A lysine on a helix of the target sits at the heart of this site, surrounded by aromatic and charged side chains from an antibody Fv. The target is the BRCT domain of the Caenorhabditis elegans protein hsr-9.

Target sequence: IGKNIFTGKVFMLTSANRSNSASVPSMFKKKNLMNFITQNGGIVTEQLNSFQERYSNYEPLLISDTYYRTHKYLAALARGVPCVNNTWLQACGEQGKCVDYTDYVL

Starting antibody: VH: EVQLQESGPSLVKPSQTLSLTCSVTGDLSEFDFWNWIRKFPGNKLEYMGYILNEDDIHYNPSLKSRISITRDTSKNQYYLQLNSVTTEDTATYYCAREELLIRLDYWGQGTTLTVSS VL: DVLMTQTPLSLPVSLGDQASISCRSSQSVVNFFGDEWLEWYLQKPGQSPKLLIYKVSTRFSGVPDRFSGSGSGTDFTLKISRVEAEDLGVYYCFQEGDDTETFGAGTKLELK

The predicted pose of the binder on its target:
């Protein structure tokens, strides 16, 4: 696609580990989200301190596939980082642009 | 440059657990996905699963109840376990690196594991 | 589950021939985000598989331009414009979907 719809943004992904097999499976491999973000100009990190250090000039977002309060979610909240449902990324893909995430905040 | 080497036993008895190690050297990234693939007699390939880190592990649904992929980053080693094996698990097992936005770009040489009593 | 059907299973050629290998999926390989992760791998005798094409049509680094991939949705093709001796071996297509990963059964490219 090559669009820069996520340029200037840095992302961290989180999920609740309780649904790793059961009748409530994850609908997405995190790999597929990372691919989508990266090919559209975004940066992905697995380290919370990177939001304030290496990527301090970027707009931080936490992406979650669940409503559960994970360690990453609580740490992101403490840092003022918005936590947004992963369906926001699907909406961005469908519309070909960076959609306003306000309605997807968890 | 990345190099991968599979190691482990060449023979396992039915109903036991097979355990294989992938040892990796070279320029490694925290965003490298480490995959396991196997090739059956007759040249059919089956994708088994990957690990990025402890929070991002994926298994092929056909193996989900039997497979475990883990790692030890201090040793740059990645481990495959497959429980309750049968002779149908006889295969050559490969580990492979996946770079985000590219795919399986580096493969080990493969190790043949036979399940026989 | 996604089935990948490769045709032909065996493709005898003379050096210099064009070769075409088909890969058909039982359902669209377009994932939830609109991406098509469809790859082609070559395994030469005595070697491990090597990546040729990813994301349908992108050649991996170092792969000669006589290799090209095309297709969309359910129908995909690998073409070799002029077969050379180093191209002989088994070719596999591979799809990576939302929660599935399937190799085709392989196509053996061999001399007549």

Antibody residues are marked HC (heavy chain) or LC (light chain) and numbered sequentially along each chain; unmarked residues are the target's. Every structure, gain, loss and tie here is computed, not measured.

## The HC CDR3 leucines

Do HC Leu100 to Val and HC Leu101 to Phe push affinity up or down?

Down, by prediction. HC Val100 still touches Met34 and takes over the backbone hydrogen bonding to Asn35, but HC Phe101 misses Gln39, which the leucine reaches. LC Asp35 also loses its hydrogen bond to Gln39, suggesting a poorer fit along this helix.

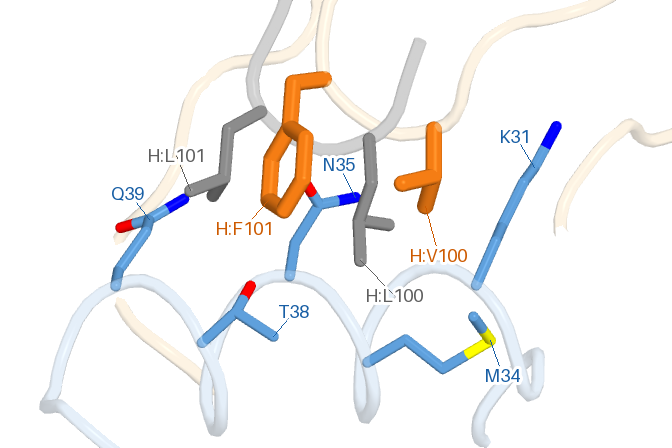
HC Leu100 to Val and HC Leu101 to Phe, with old side chains gray, new ones orange, and target residues including Met34, Asn35 and Gln39 blue. Dashes in these pictures mark polar contacts in a single prediction; some don't hold up in repeat predictions, and the text doesn't count them.

## Both CDR3 loops

Is binding better or worse with HC Arg103 to Trp, LC Asp98 to Glu, LC Thr100 to Asp and LC Glu101 to Trp?

Far worse, as modelled. No reliable pose emerges, so the cause is uncertain. Giving up the salt bridge from LC Glu101 to Lys29 may outweigh removing the positive charge of HC Arg103 near Lys31.

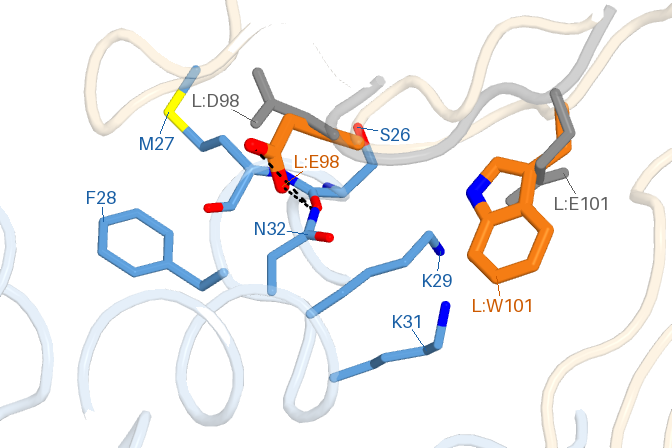
LC Asp98 to Glu and LC Glu101 to Trp, with Phe28, Lys29 and Asn32.

## Polar contacts and an alanine

Are HC Asn53 to Lys, HC Asp55 to Thr, HC Leu100 to Ala and LC Glu96 to Gln worth making?

Probably not; binding is predicted to fall. HC position 53 loses its hydrogen bond to Glu46, and HC position 55 its salt bridge to Lys72. HC Ala100 falls short of Met34, while LC Gln96 offers Lys31 a hydrogen bond in place of a salt bridge.

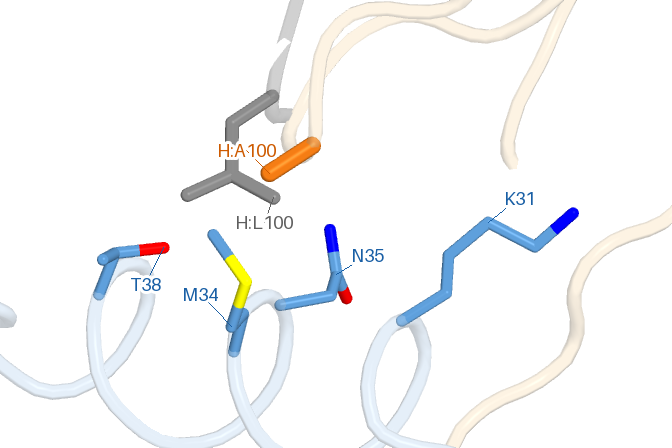
HC Leu100 to Ala, with Met34 and Asn35.

## Rearranging charges

Which way does affinity move with HC Tyr50 to Glu, HC Glu98 to Lys, HC Leu100 to Gly and HC Leu101 to Arg?

Sharply down, by prediction, and the variant cannot be placed with confidence. HC Glu98 normally pairs with Lys31, the central lysine, so reversing its charge plausibly brings repulsion. The leucines that lie against the helix disappear too.

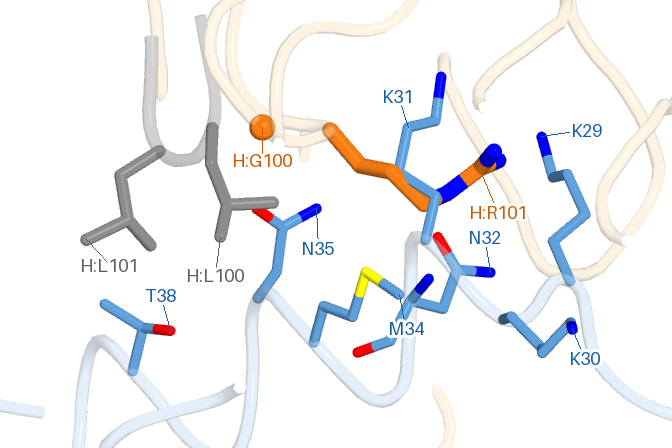
HC Leu101 to Arg and HC Leu100 to Gly, laid onto the earlier pose, with Lys31, Met34 and Asn35.

## Neighbors in HC CDR2

Do HC Leu52 to Phe and HC Asn53 to Asp leave binding better or worse?

Better, as computed. HC Phe52 keeps the leucine's contact with Met34 and extends to Lys30 and Glu46. HC Asp53 trades a hydrogen bond to Glu46 for a salt bridge to Lys30. Engaging that lysine may offset both the acid's closeness to Glu46 and a looser hold by HC Leu101. This becomes the best design so far.

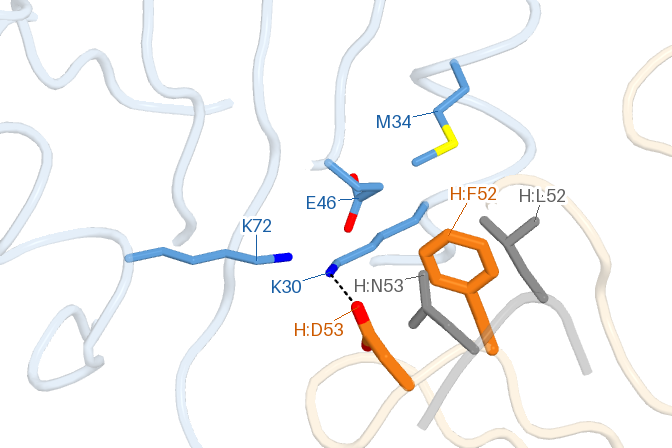
HC Leu52 to Phe and HC Asn53 to Asp, with Lys30, Met34 and Glu46.

## Four aromatic positions

Would HC Phe31 to Ser, HC Phe33 to Ile, HC Tyr50 to Asp and LC Phe32 to Tyr pay off?

Probably not; a large loss is predicted. HC Asp50 pairs with Lys31 and LC Tyr32 hydrogen-bonds to Gln90, but the rings resting on Lys31, Met34 and Val44 are gone, as is the bridge from HC Asp53 to Lys30. Charge pairing may be a poor substitute for covering the hydrocarbon stem of Lys31.

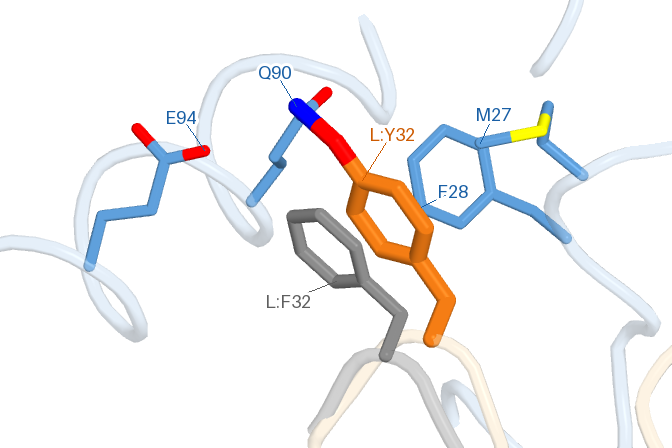
LC Phe32 to Tyr, with Met27, Phe28 and Gln90.

## Across four loops

Do HC Phe31 to Asn, LC Asp35 to Leu, LC Val56 to Ile and LC Asp98 to Gly raise or lower affinity?

They are predicted to raise it. HC Asn31 stays against Met34 and hydrogen-bonds to the Val44 backbone. LC Leu35 lies on Asn35 and Gln39, which the aspartate only grazes. The LC Gly98 backbone bonds to Ser26, while LC Ile56 makes no lasting contact. The pose also shifts, so credit cannot be divided. All four substitutions carry forward.

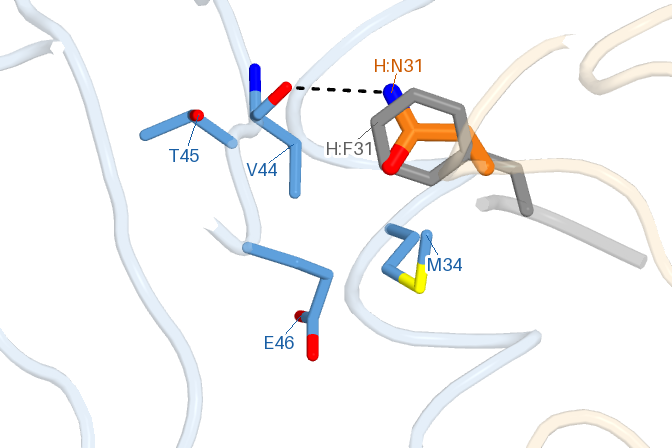
HC Phe31 to Asn, with Met34, Val44 and Glu46.

## Smaller side chains

Does the antibody bind better or worse with HC Glu30 to Thr, HC Asp55 to Gly, LC Phe32 to Asn and LC Phe33 to Leu?

Worse, as modelled. HC Thr30 lacks the glutamate's hydrogen bonds to Thr45 and the Glu46 backbone. LC Asn32 lets go of Gln90 and Glu94, and LC Leu33 no longer meets the target's Leu33, suggesting that reach matters. HC position 55 is marginal either way.

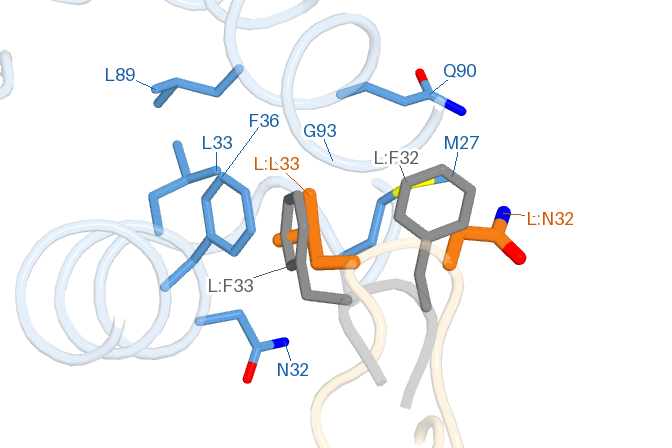
LC Phe33 to Leu and LC Phe32 to Asn, with Met27, Phe36 and Gln90.

## Moving an aspartate

Is there anything to gain from HC Asp32 to Leu and HC Phe52 to Asp?

Probably, yes; stronger binding is predicted. HC Asp52 gives up the ring's packing and forms a salt bridge with Lys30, while HC Asp53 and HC Asp56 lose theirs. HC position 32 has no stable target contact before or after. The new acid may be better placed, though the contacts do not fully explain the gain. Both substitutions join the best design so far.

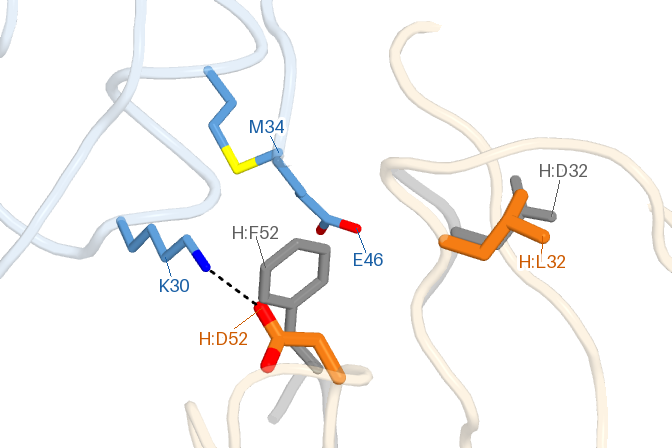
HC Phe52 to Asp and HC Asp32 to Leu, with Lys30, Met34 and Glu46.

## Exchanging leucine and phenylalanine

Do HC Leu101 to Phe and LC Phe32 to Leu send affinity up or down?

Far down, by prediction, with no dependable pose to show why. A ring may fit poorly where HC Leu101 meets Asn35, Thr38 and Gln39, but the variant also removes the ring covering Met27, Gln90 and Glu94.

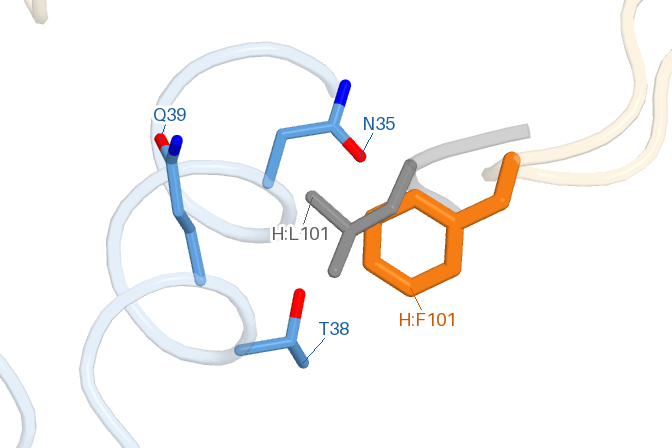
HC Leu101 to Phe, with Asn35, Thr38 and Gln39.

## Facing Lys29 and Lys31

With HC Tyr50 to Trp and HC His58 to Asp, does the antibody hold the target more or less tightly than the best design so far?

Neither; predicted binding is about equal. HC Trp50 leans on Lys31 as the tyrosine does, and HC Asp58 adds a salt bridge to Lys29. Such pairing may barely repay the cost of shedding water. Neither substitution is kept.

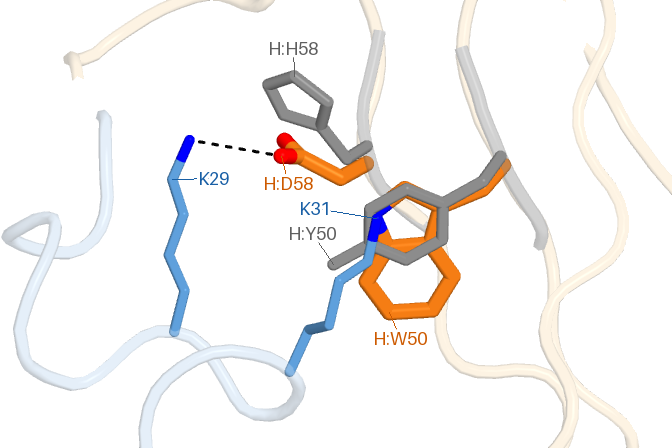
HC His58 to Asp and HC Tyr50 to Trp, with Lys29 and Lys31.

## The CDR1 loops and a shorter acid

Are HC Asn31 to Val, HC Phe33 to Glu, HC Glu54 to Asp and LC Phe33 to Ile worthwhile?

Probably not; binding is expected to drop steeply. In a shifted pose, HC Asp54 keeps the bridges to Lys30 and Lys72, and HC Glu33 pairs with Lys31. Yet the ring over Lys31 and Met34 is gone, HC Val31 disengages, and LC Ile33 holds only Phe36. The added polar contacts apparently cannot compensate.

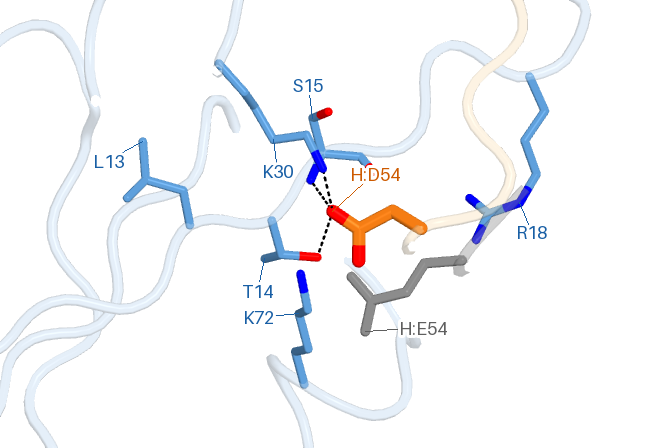
HC Glu54 to Asp, with the old binder laid onto the new pose, near Thr14, Lys30 and Lys72.

## Branched replacements

Does affinity rise or fall with HC Arg103 to Thr and LC Phe33 to Val?

A large fall is predicted. HC Thr103 removes a positive charge near Lys31, but LC Val33 loses the target's Met27 and Leu33, touching just Phe36 and Leu89. Underfilling this hydrophobic patch is a likely cause, although the arginine could also support its own loop.

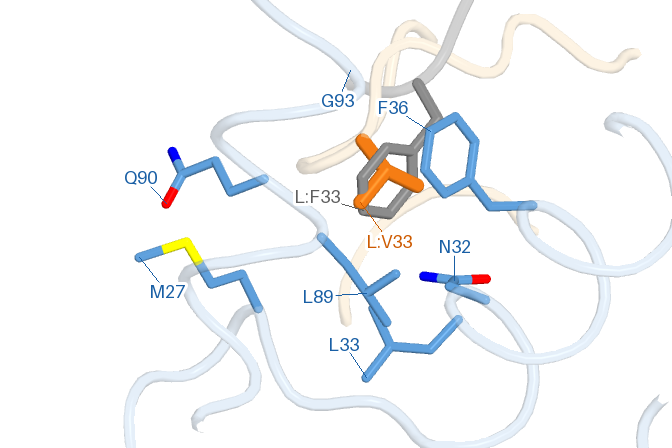
LC Phe33 to Val, with the target's Met27, Leu33, Phe36 and Leu89.

## An amide and an imidazole

Is binding stronger or weaker after HC Glu54 to Gln and HC Leu101 to His?

Much weaker, as computed. Neutral HC Gln54 hydrogen-bonds to Lys72 but forfeits the salt bridges to it and Lys30. HC His101 bonds to Thr38 while leaving Asn35 and Gln39. Either loss could be responsible.

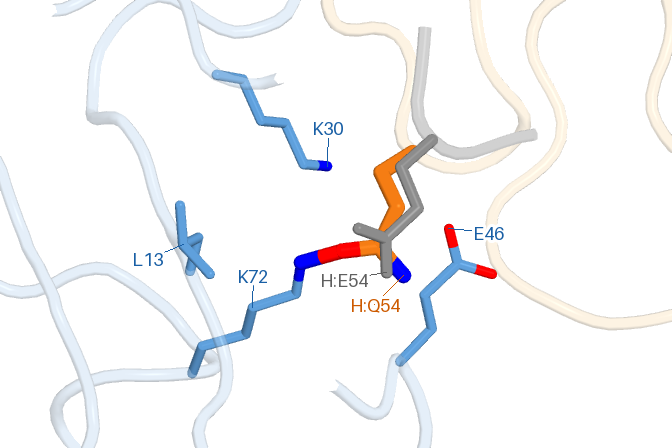
HC Glu54 to Gln, with Lys30, Glu46 and Lys72.

## HC CDR3 and LC CDR1

Would HC Leu101 to Thr and LC Gly34 to Glu help?

Probably not; weaker binding is predicted. The short HC Thr101 only brushes Thr38, LC Lys55 loses its hydrogen bond to Gln39, and LC Glu34 finds no steady partner. Leucine's longer, nonpolar side chain seems to suit this helix face better.

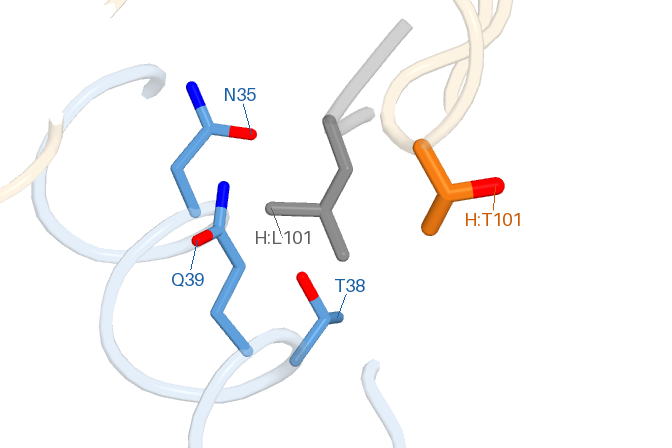
HC Leu101 to Thr, with Asn35, Thr38 and Gln39.

## Within HC CDR1

Where do HC Glu30 to Gly and HC Phe33 to Leu take affinity?

A long way down, by prediction. Glycine has no side chain to bond with Thr45 or the Glu46 backbone, and neighboring HC Asn31 loosens too. HC Leu33 keeps Lys31 but misses Met34, so both substitutions may weaken the loop's grip.

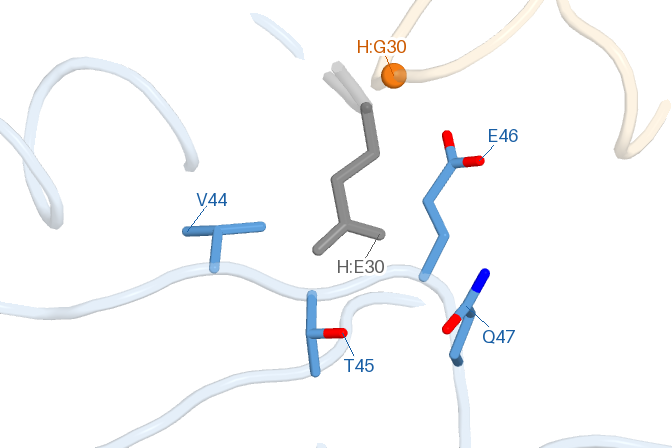
HC Glu30 to Gly, with Val44, Thr45 and Glu46.

## A proline and a glutamate

Do HC Glu98 to Pro and LC Phe33 to Glu leave binding better or worse than in the best design so far?

Far worse, as modelled. Proline removes the salt bridge to Lys31, and LC Glu33 brings a charge to the hydrophobic patch, retaining only Phe36. The pose shifts, and HC Asn31 comes away from Met34 and Val44.

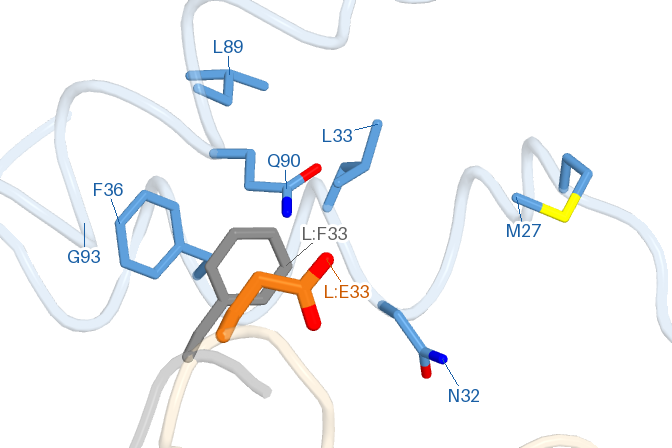
LC Phe33 to Glu, with the target's Met27, Leu33 and Phe36.

## What does this target want from a binder?

The best design overall is predicted to bind far better than the start, with a confidently modelled interface. It carries HC Phe31 to Asn, HC Asp32 to Leu, HC Leu52 to Asp, HC Asn53 to Asp, LC Asp35 to Leu, LC Val56 to Ile and LC Asp98 to Gly.

Final antibody: VH: EVQLQESGPSLVKPSQTLSLTCSVTGDLSENLFWNWIRKFPGNKLEYMGYIDDEDDIHYNPSLKSRISITRDTSKNQYYLQLNSVTTEDTATYYCAREELLIRLDYWGQGTTLTVSS VL: DVLMTQTPLSLPVSLGDQASISCRSSQSVVNFFGLEWLEWYLQKPGQSPKLLIYKISTRFSGVPDRFSGSGSGTDFTLKISRVEAEDLGVYYCFQEGGDTETFGAGTKLELK

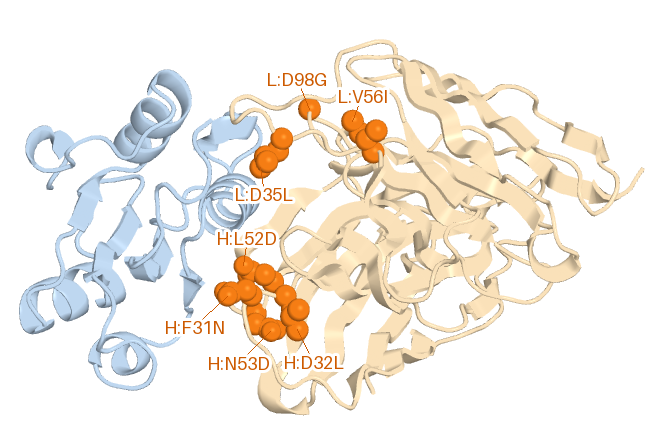
The whole final complex, with the target pale blue, the binder pale orange and side chains that differ from the start as orange spheres.

The predictions favor acids placed at the target's lysines: HC Glu98 and LC Glu96 at Lys31, HC Asp52 at Lys30, and HC Glu54 between Lys30 and Lys72. They also favor aromatic cover for Lys31, from HC Phe33 and from Tyr or Trp at HC position 50.

Around that center, they favor hydrogen-bonding HC Glu30 and HC Asn31 along Val44, Thr45 and Glu46, leucines at HC position 101 and LC position 35 against Asn35 and Gln39, and the rings of LC Phe32 and LC Phe33 over the patch around Met27 and Phe36.

They argue against shrinking these rings, replacing HC Leu101, removing the central acids, or trading the aromatic cover on Lys31 for extra salt bridges. Because every variant combines substitutions, each preference for a single position remains an inference.